A nanobody against UPF0248 protein GACE_0115

The starting design was a nanobody that lay across the strands of UPF0248 protein GACE_0115 from Geoglobus acetivorans and reached its C-terminal tail. No affinity was measured for these designs; structures and outcomes alike are predictions.

Target sequence: MKKSEIKVILDKFRWHPEYDLRNVLIKYIDRPKGYSVISGEQIREIGHAFIYTESSTIPHHRVIEISYCGKTVWKKLINSGELADRDDGEKQA

Starting design: QVQLQESGGGLVQPGGSLRLSCAASGSVFSNNVRGWYRQAPGKQREPVAISFSNGGLLYAEPVKGRFTISRDNAQNKVYLQMNSLKPEDTAVYYCWLLDVPDFNWSWGQGTQVTVSS

Modelled complex:
Amino acid sequence: MKKSEIKVILDKFRWHPEYDLRNVLIKYIDRPKGYSVISGEQIREIGHAFIYTESSTIPHHRVIEISYCGKTVWKKLINSGELADRDDGEKQA
Amino acid sequence: QVQLQESGGGLVQPGGSLRLSCAASGSVFSNNVRGWYRQAPGKQREPVAISFSNGGLLYAEPVKGRFTISRDNAQNKVYLQMNSLKPEDTAVYYCWLLDVPDFNWSWGQGTQVTVSS
Repeated sequence: MKKSEIKVILDKFRWHPEYDLRNVLIKYIDRPKGYSVISGEQIREIGHAFIYTESSTIPHHRVIEISYCGKTVWKKLINSGELADRDDGEKQA
Repeated sequence: QVQLQESGGGLVQPGGSLRLSCAASGSVFSNNVRGWYRQAPGKQREPVAISFSNGGLLYAEPVKGRFTISRDNAQNKVYLQMNSLKPEDTAVYYCWLLDVPDFNWSWGQGTQVTVSS
């Protein structure tokens, strides 16, 4: 059985001595439809199909981007129409 | 293009307080994450505090109970109130901003905090 790309990347940051989960941010699709972010420090367990935090359970398929120290290290390949309905507010100057 | 400018750093005695400010200019989505990290000479950078767009807060263990992050969304500012300062808090403090819809990062230039007797 193939491991999720999400599990592979997060397990690396959790267990590899050169990395620190505290430097990870994860963007995911959250209910109601929009984007949310968690820190790797909030993760209690990285399962085969879910990320578990104290307050939430995030399916791997809802993860959109992962950064380490402010640099994107993984991004979901998404067709342009798949997220066309999402709106997290307008930009203001 | 979001630009960040820190202020409020300086020299302070142990036990003292400082308030750092971080002003953002440019277009910012309402769904944004703000935070601070610090770096002391010869050390790796470390996170200090995060303010999530949903109001959640996260503090690094060495600063819990002493530092408070807060926002002024109307003025596009984030603050770090630093109380009970210790020499080990000596570092350059950087603010950052993540625009969540675009996943775009912005970083400040840093402000020096020196805690010395």

Numbering runs sequentially along each chain, with no antibody scheme. The binder's CDR3 covered target strand residues including Leu25, Lys27, Val37 and Ser67. CDR2 met target Val37 and the helical Glu41 and Gln42, while CDR1 followed the target's tail at Asp88, Lys91 and Gln92. Each mutant was compared with the incumbent, the best design so far, and its swaps were carried forward only where stated.

1. The swaps were S27R, F52V and L58F. Binder Ser27 had touched target Lys91, Phe52 target Val37, Ile38 and Gln42, and Leu58 target Glu41 and Gln42. What they produced was much weaker predicted binding. Val52 only grazed target Val37, Arg27 lay near target Arg86, and several CDR1 contacts disappeared. Charge repulsion and lost packing may both have contributed.

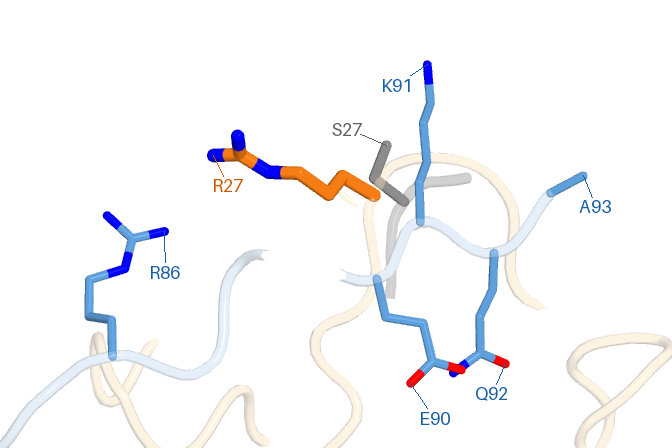
S27R near target Arg86 and Lys91, with the old side chain gray, the new one orange and target residues blue. In every panel, a dashed line is a polar contact in that particular model; the text counts only contacts that most of the models share.

2. S30T, F52Y and L58D changed a serine hydrogen-bonded to target Asp88's backbone and the same CDR2 pair. In this binder, they reduced predicted binding. Thr30 bonded to target Glu90 through the backbone, and Tyr52 and Asp58 to target Ser39. However, Asp58 sat near target Glu41, where repulsion possibly outweighed the new bonds.

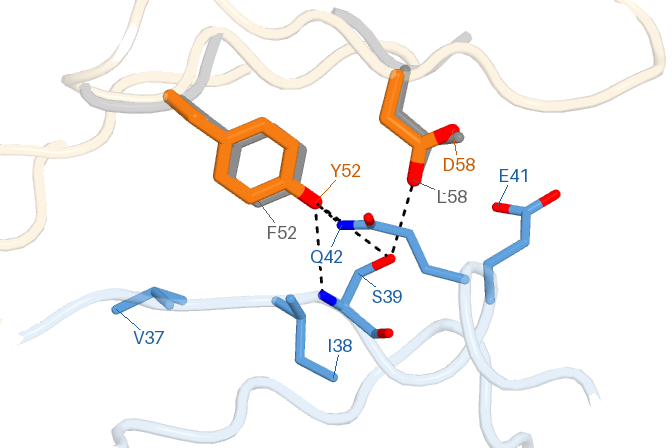
F52Y and L58D beside target Ser39, Glu41 and Gln42.

3. S27E and L98G replaced the serine against target Lys91 and a leucine that brushed target Leu25 and Val37. Modelled binding was greatly diminished. No reliable pose emerged, so contacts cannot explain the loss, although glycine may have loosened CDR3.

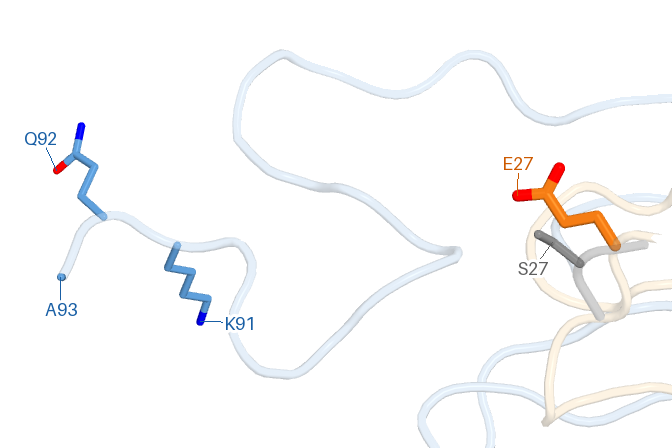
S27E with target Lys91, Gln92 and Ala93.

4. N31D accompanied L58S, at the target's helix. Binder Asn31 had hydrogen-bonded to target Asp88 and the backbone of target Tyr35. The result was much weaker predicted binding. Ser58 bonded to target Glu41, but Asp31 lost both bonds, plausibly because aspartate lacks the amide's donor and repels another aspartate.

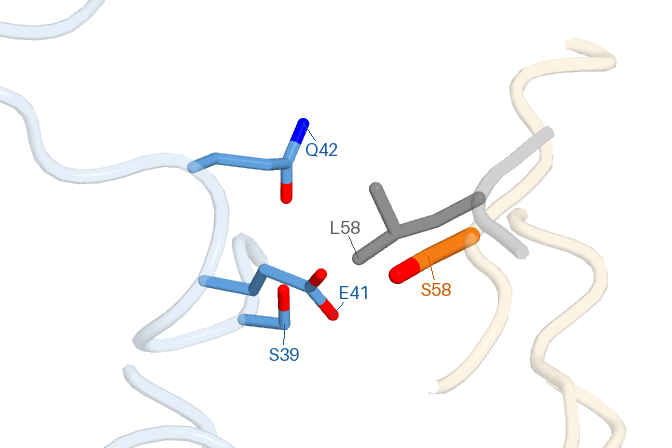
L58S beside target Ser39, Glu41 and Gln42.

5. L58I and D99S altered the leucine on target Glu41 and Gln42 and an aspartate grazing target Lys91. The pair lowered computed binding. Ile58 kept only target Gln42, and binder Asn31 lost its bond to target Tyr35. Either change could have mattered.

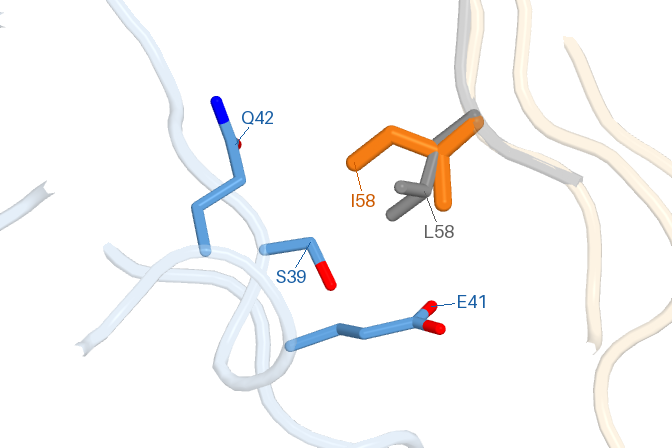
L58I with target Glu41 and Gln42.

6. S27I, beside target Lys91, came with F103Y, whose phenylalanine had rested on target Lys27, Glu65 and Ser67. Predicted binding was diminished. Both positions kept their packing, and Tyr103 added hydrogen bonds to target Leu25 and Ser67, while binder Pro101 left target Asp88. The new bonds perhaps failed to repay the cost of stripping water from the hydroxyl.

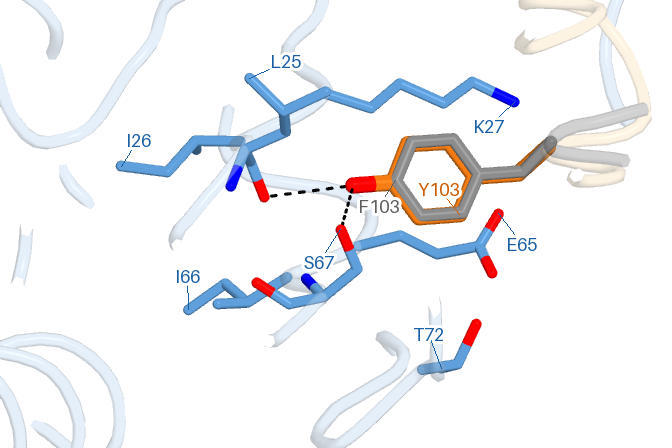
F103Y among target Leu25, Lys27, Glu65 and Ser67.

7. F29S and N31D replaced a ring lying on target Lys91 and the amide bridging target Tyr35 and Asp88. What they produced was weaker modelled binding. Neither new residue held a lasting contact, and binder Val28 lost its backbone bond to target Gln92, suggesting a looser hold on the tail.

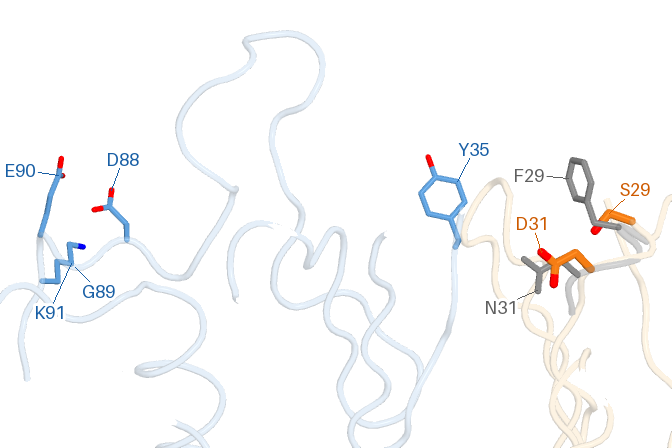
N31D and F29S with target Tyr35, Asp88 and Lys91.

8. V100Y was paired with D102L. Binder Val100 had touched target Tyr35 and Val37, its backbone bonding to target Lys27; Asp102 had formed a salt bridge with target Lys91. These swaps sharply reduced predicted binding. The binder could not be placed confidently, so crowding by tyrosine and loss of the charge remain conjectures.

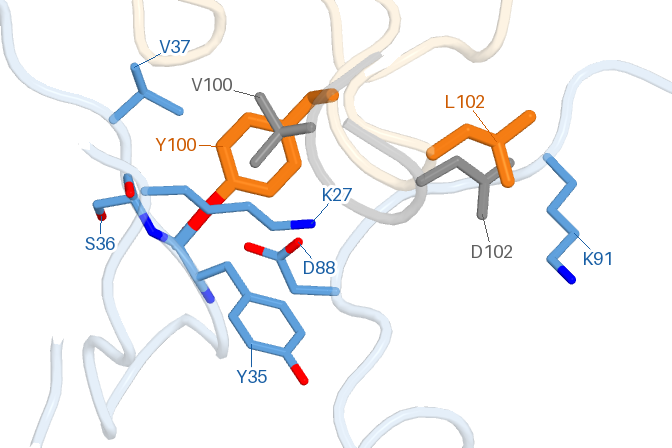
V100Y and D102L with target Lys27, Tyr35, Val37 and Lys91.

9. N31Q, L58T and L98I changed the bridging amide, the leucine at the target's helix and the leucine skimming target Leu25 and Val37. Computed binding was greatly diminished. With no dependable pose, the cause remained unresolved.

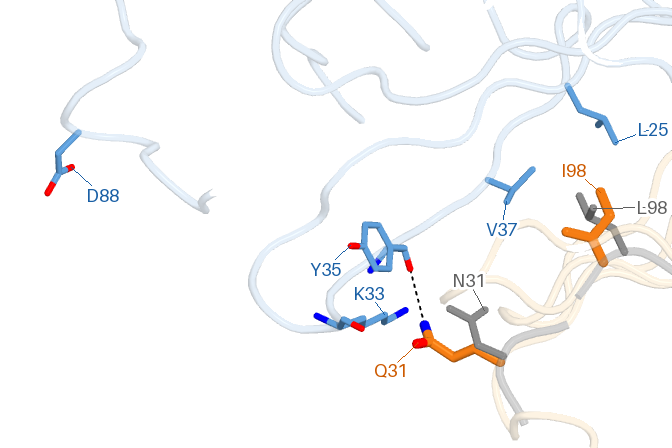
N31Q and L98I with target Leu25, Tyr35, Val37 and Asp88.

10. N31D replaced the bridging amide again, now with N104V at a position lacking stable target contact. The outcome was weaker predicted binding. Asp31 merely brushed target Tyr35, which binder Val100 no longer touched. Val104 stayed clear, making the lost amide the likelier cause, though it was not isolated.

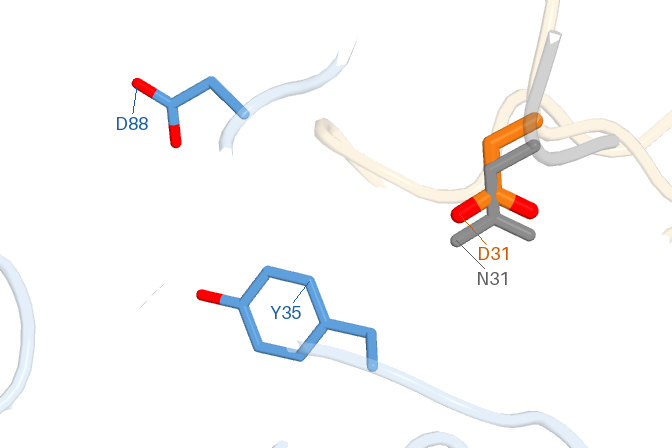
N31D with target Tyr35 and Asp88.

11. V28I and L58V changed a valine whose backbone bonded to target Gln92 and the leucine on target Glu41 and Gln42. In this binder, they boosted predicted binding, and the mutant became the incumbent. Both positions kept the same partners, so the contacts do not explain the gain.

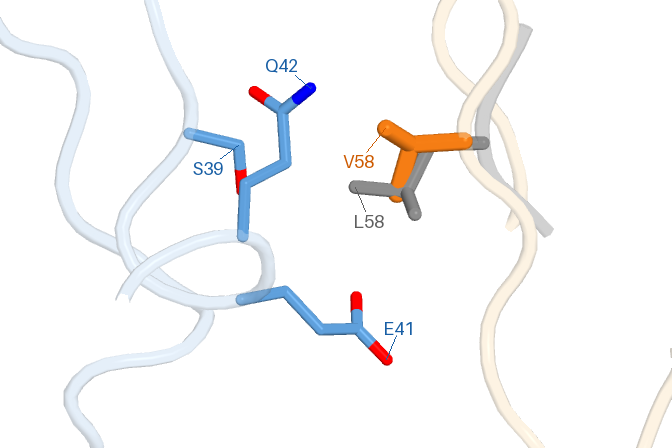
L58V beside target Ser39, Glu41 and Gln42.

12. S27D, F52I and F103W replaced the serine at target Lys91, the ring on target Val37, Ile38 and Gln42, and the ring on target Lys27, Glu65 and Ser67. Modelled binding was enhanced, and all three swaps joined the incumbent. Trp103 kept those partners, added target Leu25, Ile26 and Val37, and hydrogen-bonded to target Ser67. Asp27 only skimmed the tail, and Ile52 retained just target Val37. The larger ring's coverage is a plausible but unisolated cause.

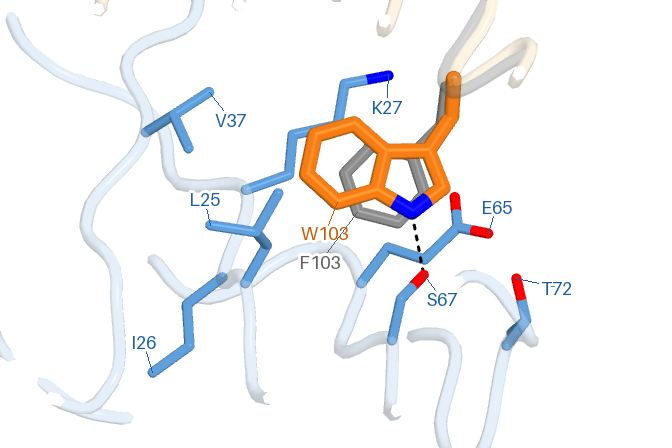
F103W among target Leu25, Ile26, Lys27, Val37 and Ser67.

13. D27S, I28V and W103F reverted two residues along the target's tail and the tryptophan spanning its strands. What this produced was much weaker predicted binding. Ser27 regained target Lys91 and Val28 kept its backbone bond, but Phe103 gave up the extra packing and hydrogen bond, which again suggests that the indole mattered.

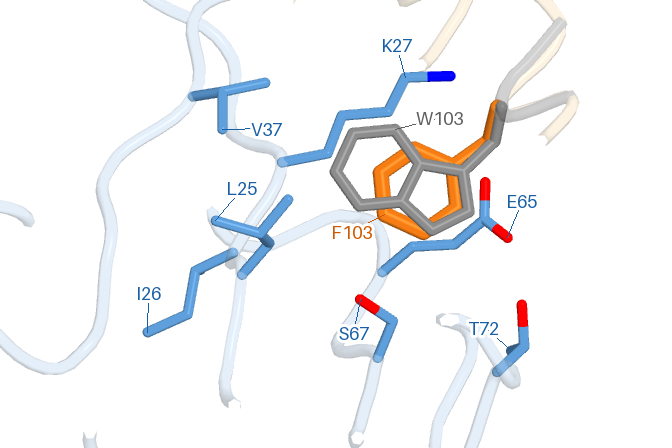
W103F among target Leu25, Lys27, Val37 and Ser67.

14. G26W, I28P and N31D altered a glycine without stable contact, the isoleucine bonded to target Gln92 and the bridging amide. They reduced computed binding. None of the new residues engaged the target, and neighbouring tail contacts vanished. Proline lacks a backbone NH and restricts loop shape, which may have compounded the amide's loss.

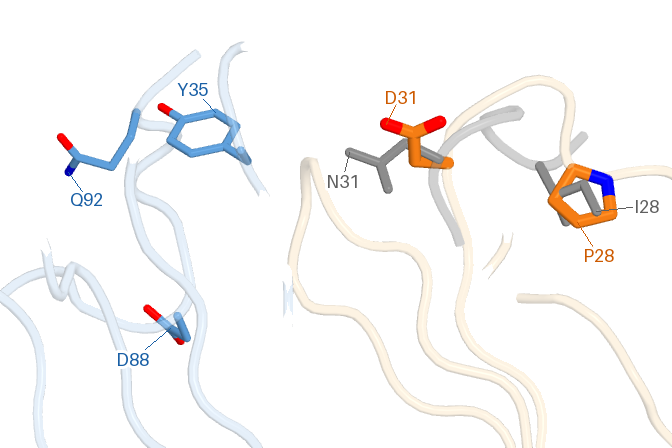
N31D and I28P with target Tyr35, Asp88 and Gln92.

15. I50S and V100I changed an isoleucine lightly touching target Leu25 and Ser39 and the valine at target Lys27 and Val37. Predicted binding was greatly diminished. Ile100 kept both partners, while Ser50 had none. So small a contact change explains little; binder Ile50 may have supported its neighbours.

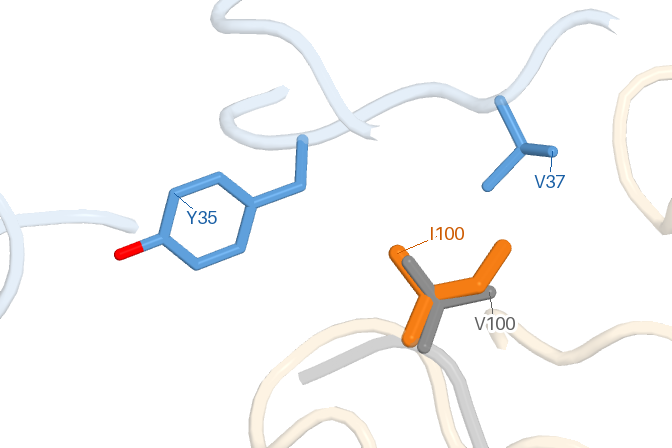
V100I beside target Tyr35 and Val37.

16. G26K, F29Y and W105S replaced the free glycine, the ring on target Lys91 and a tryptophan on target Leu25, Ser67 and Gly70. They yielded weaker modelled binding. Lys26 found no partner, Tyr29 added a bond to target Arg86, and Ser105 only grazed target Gly70. The binder shifted, probably for want of the tryptophan's bulk.

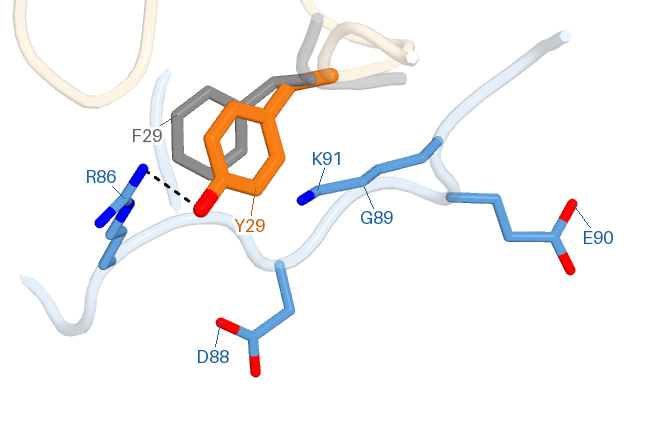
F29Y with target Arg86 and Lys91.

17. G26A and D102F changed positions without stable contacts in the incumbent, while W103E replaced the indole across the strands. Together they severely reduced predicted binding. No trustworthy pose resulted, but glutamate would plausibly sacrifice packing and bring negative charge near target Glu65.

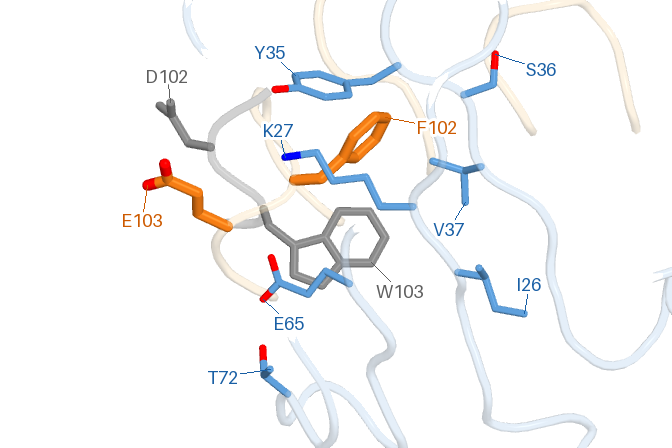
W103E and D102F laid onto the incumbent's pose, with target Lys27, Val37 and Glu65.

18. G26D, I28L and V58T altered the free glycine, the isoleucine at target Gln92 and the valine on target Glu41 and Gln42. Computed binding was greatly diminished. Asp26 and Leu28 held no contacts, Thr58 kept only target Glu41, and binder Ser30, Pro101 and Trp105 each lost a partner. The damage was too dispersed to assign to one swap.

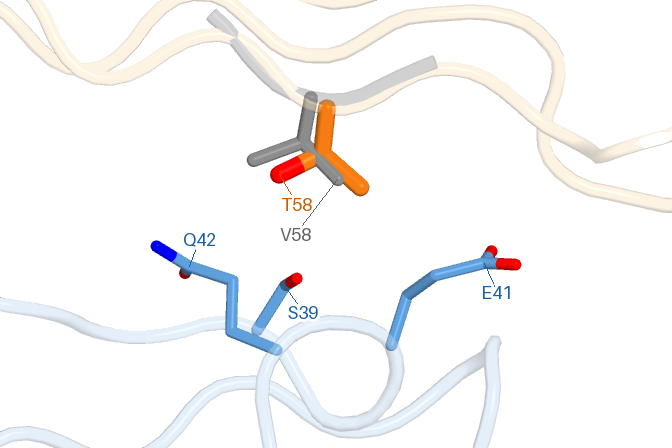
V58T beside target Ser39, Glu41 and Gln42.

19. D27S, V58S and W103F changed the aspartate skimming the tail, the valine at the helix and the indole on the strands. What they produced was much weaker predicted binding. The pose was uncertain, though reduced nonpolar surface at two contact sites is a reasonable explanation.

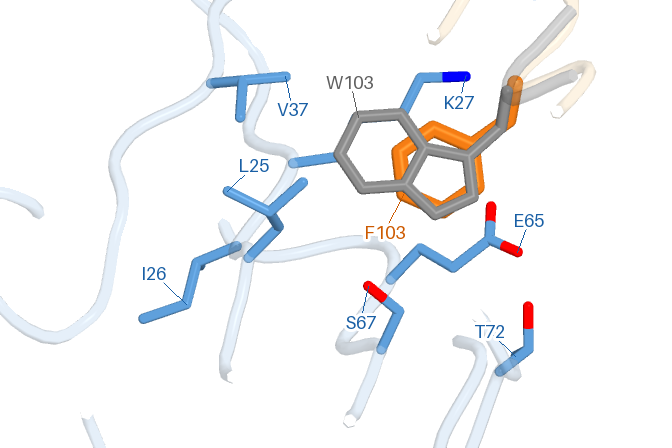
W103F with target Leu25, Lys27, Glu65 and Ser67.

The best design was mutant 12, carrying S27D, V28I, F52I, L58V and F103W. It was predicted to bind better than the start, and its interface was modelled with moderate confidence.

Final design: QVQLQESGGGLVQPGGSLRLSCAASGDIFSNNVRGWYRQAPGKQREPVAISISNGGLVYAEPVKGRFTISRDNAQNKVYLQMNSLKPEDTAVYYCWLLDVPDWNWSWGQGTQVTVSS

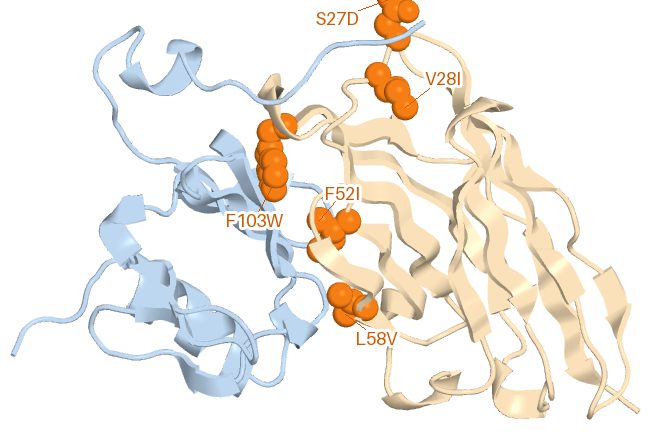
The final complex, with the target pale blue, the binder pale orange and side chains that differ from the start as orange spheres.

The predictions favor broad aromatic coverage of the target's strands: binder Trp103 over target Leu25, Lys27, Val37 and Ser67, with Trp96 and Trp105 sharing target Leu25 and the backbone of Val100 and Pro101 bonding to target Lys27. In CDR2 they favor nonpolar side chains, with Ile50 retained, Ile52 on target Val37 and a compact Val58 against the helix. Along the tail they favor binder Asn31 bridging target Tyr35 and Asp88, Phe29 on target Lys91, and a loop that lets the backbone at Ile28 and Ser30 bond to target Gln92 and Glu90.

They disfavor aspartate at binder position 31, polar residues at 58, smaller replacements for the tryptophans at 103 and 105, and like charges beside target Arg86 or Glu41. Extra hydrogen bonds did not assure a predicted gain. Every mutant combined swaps, so these preferences for individual positions remain inferences.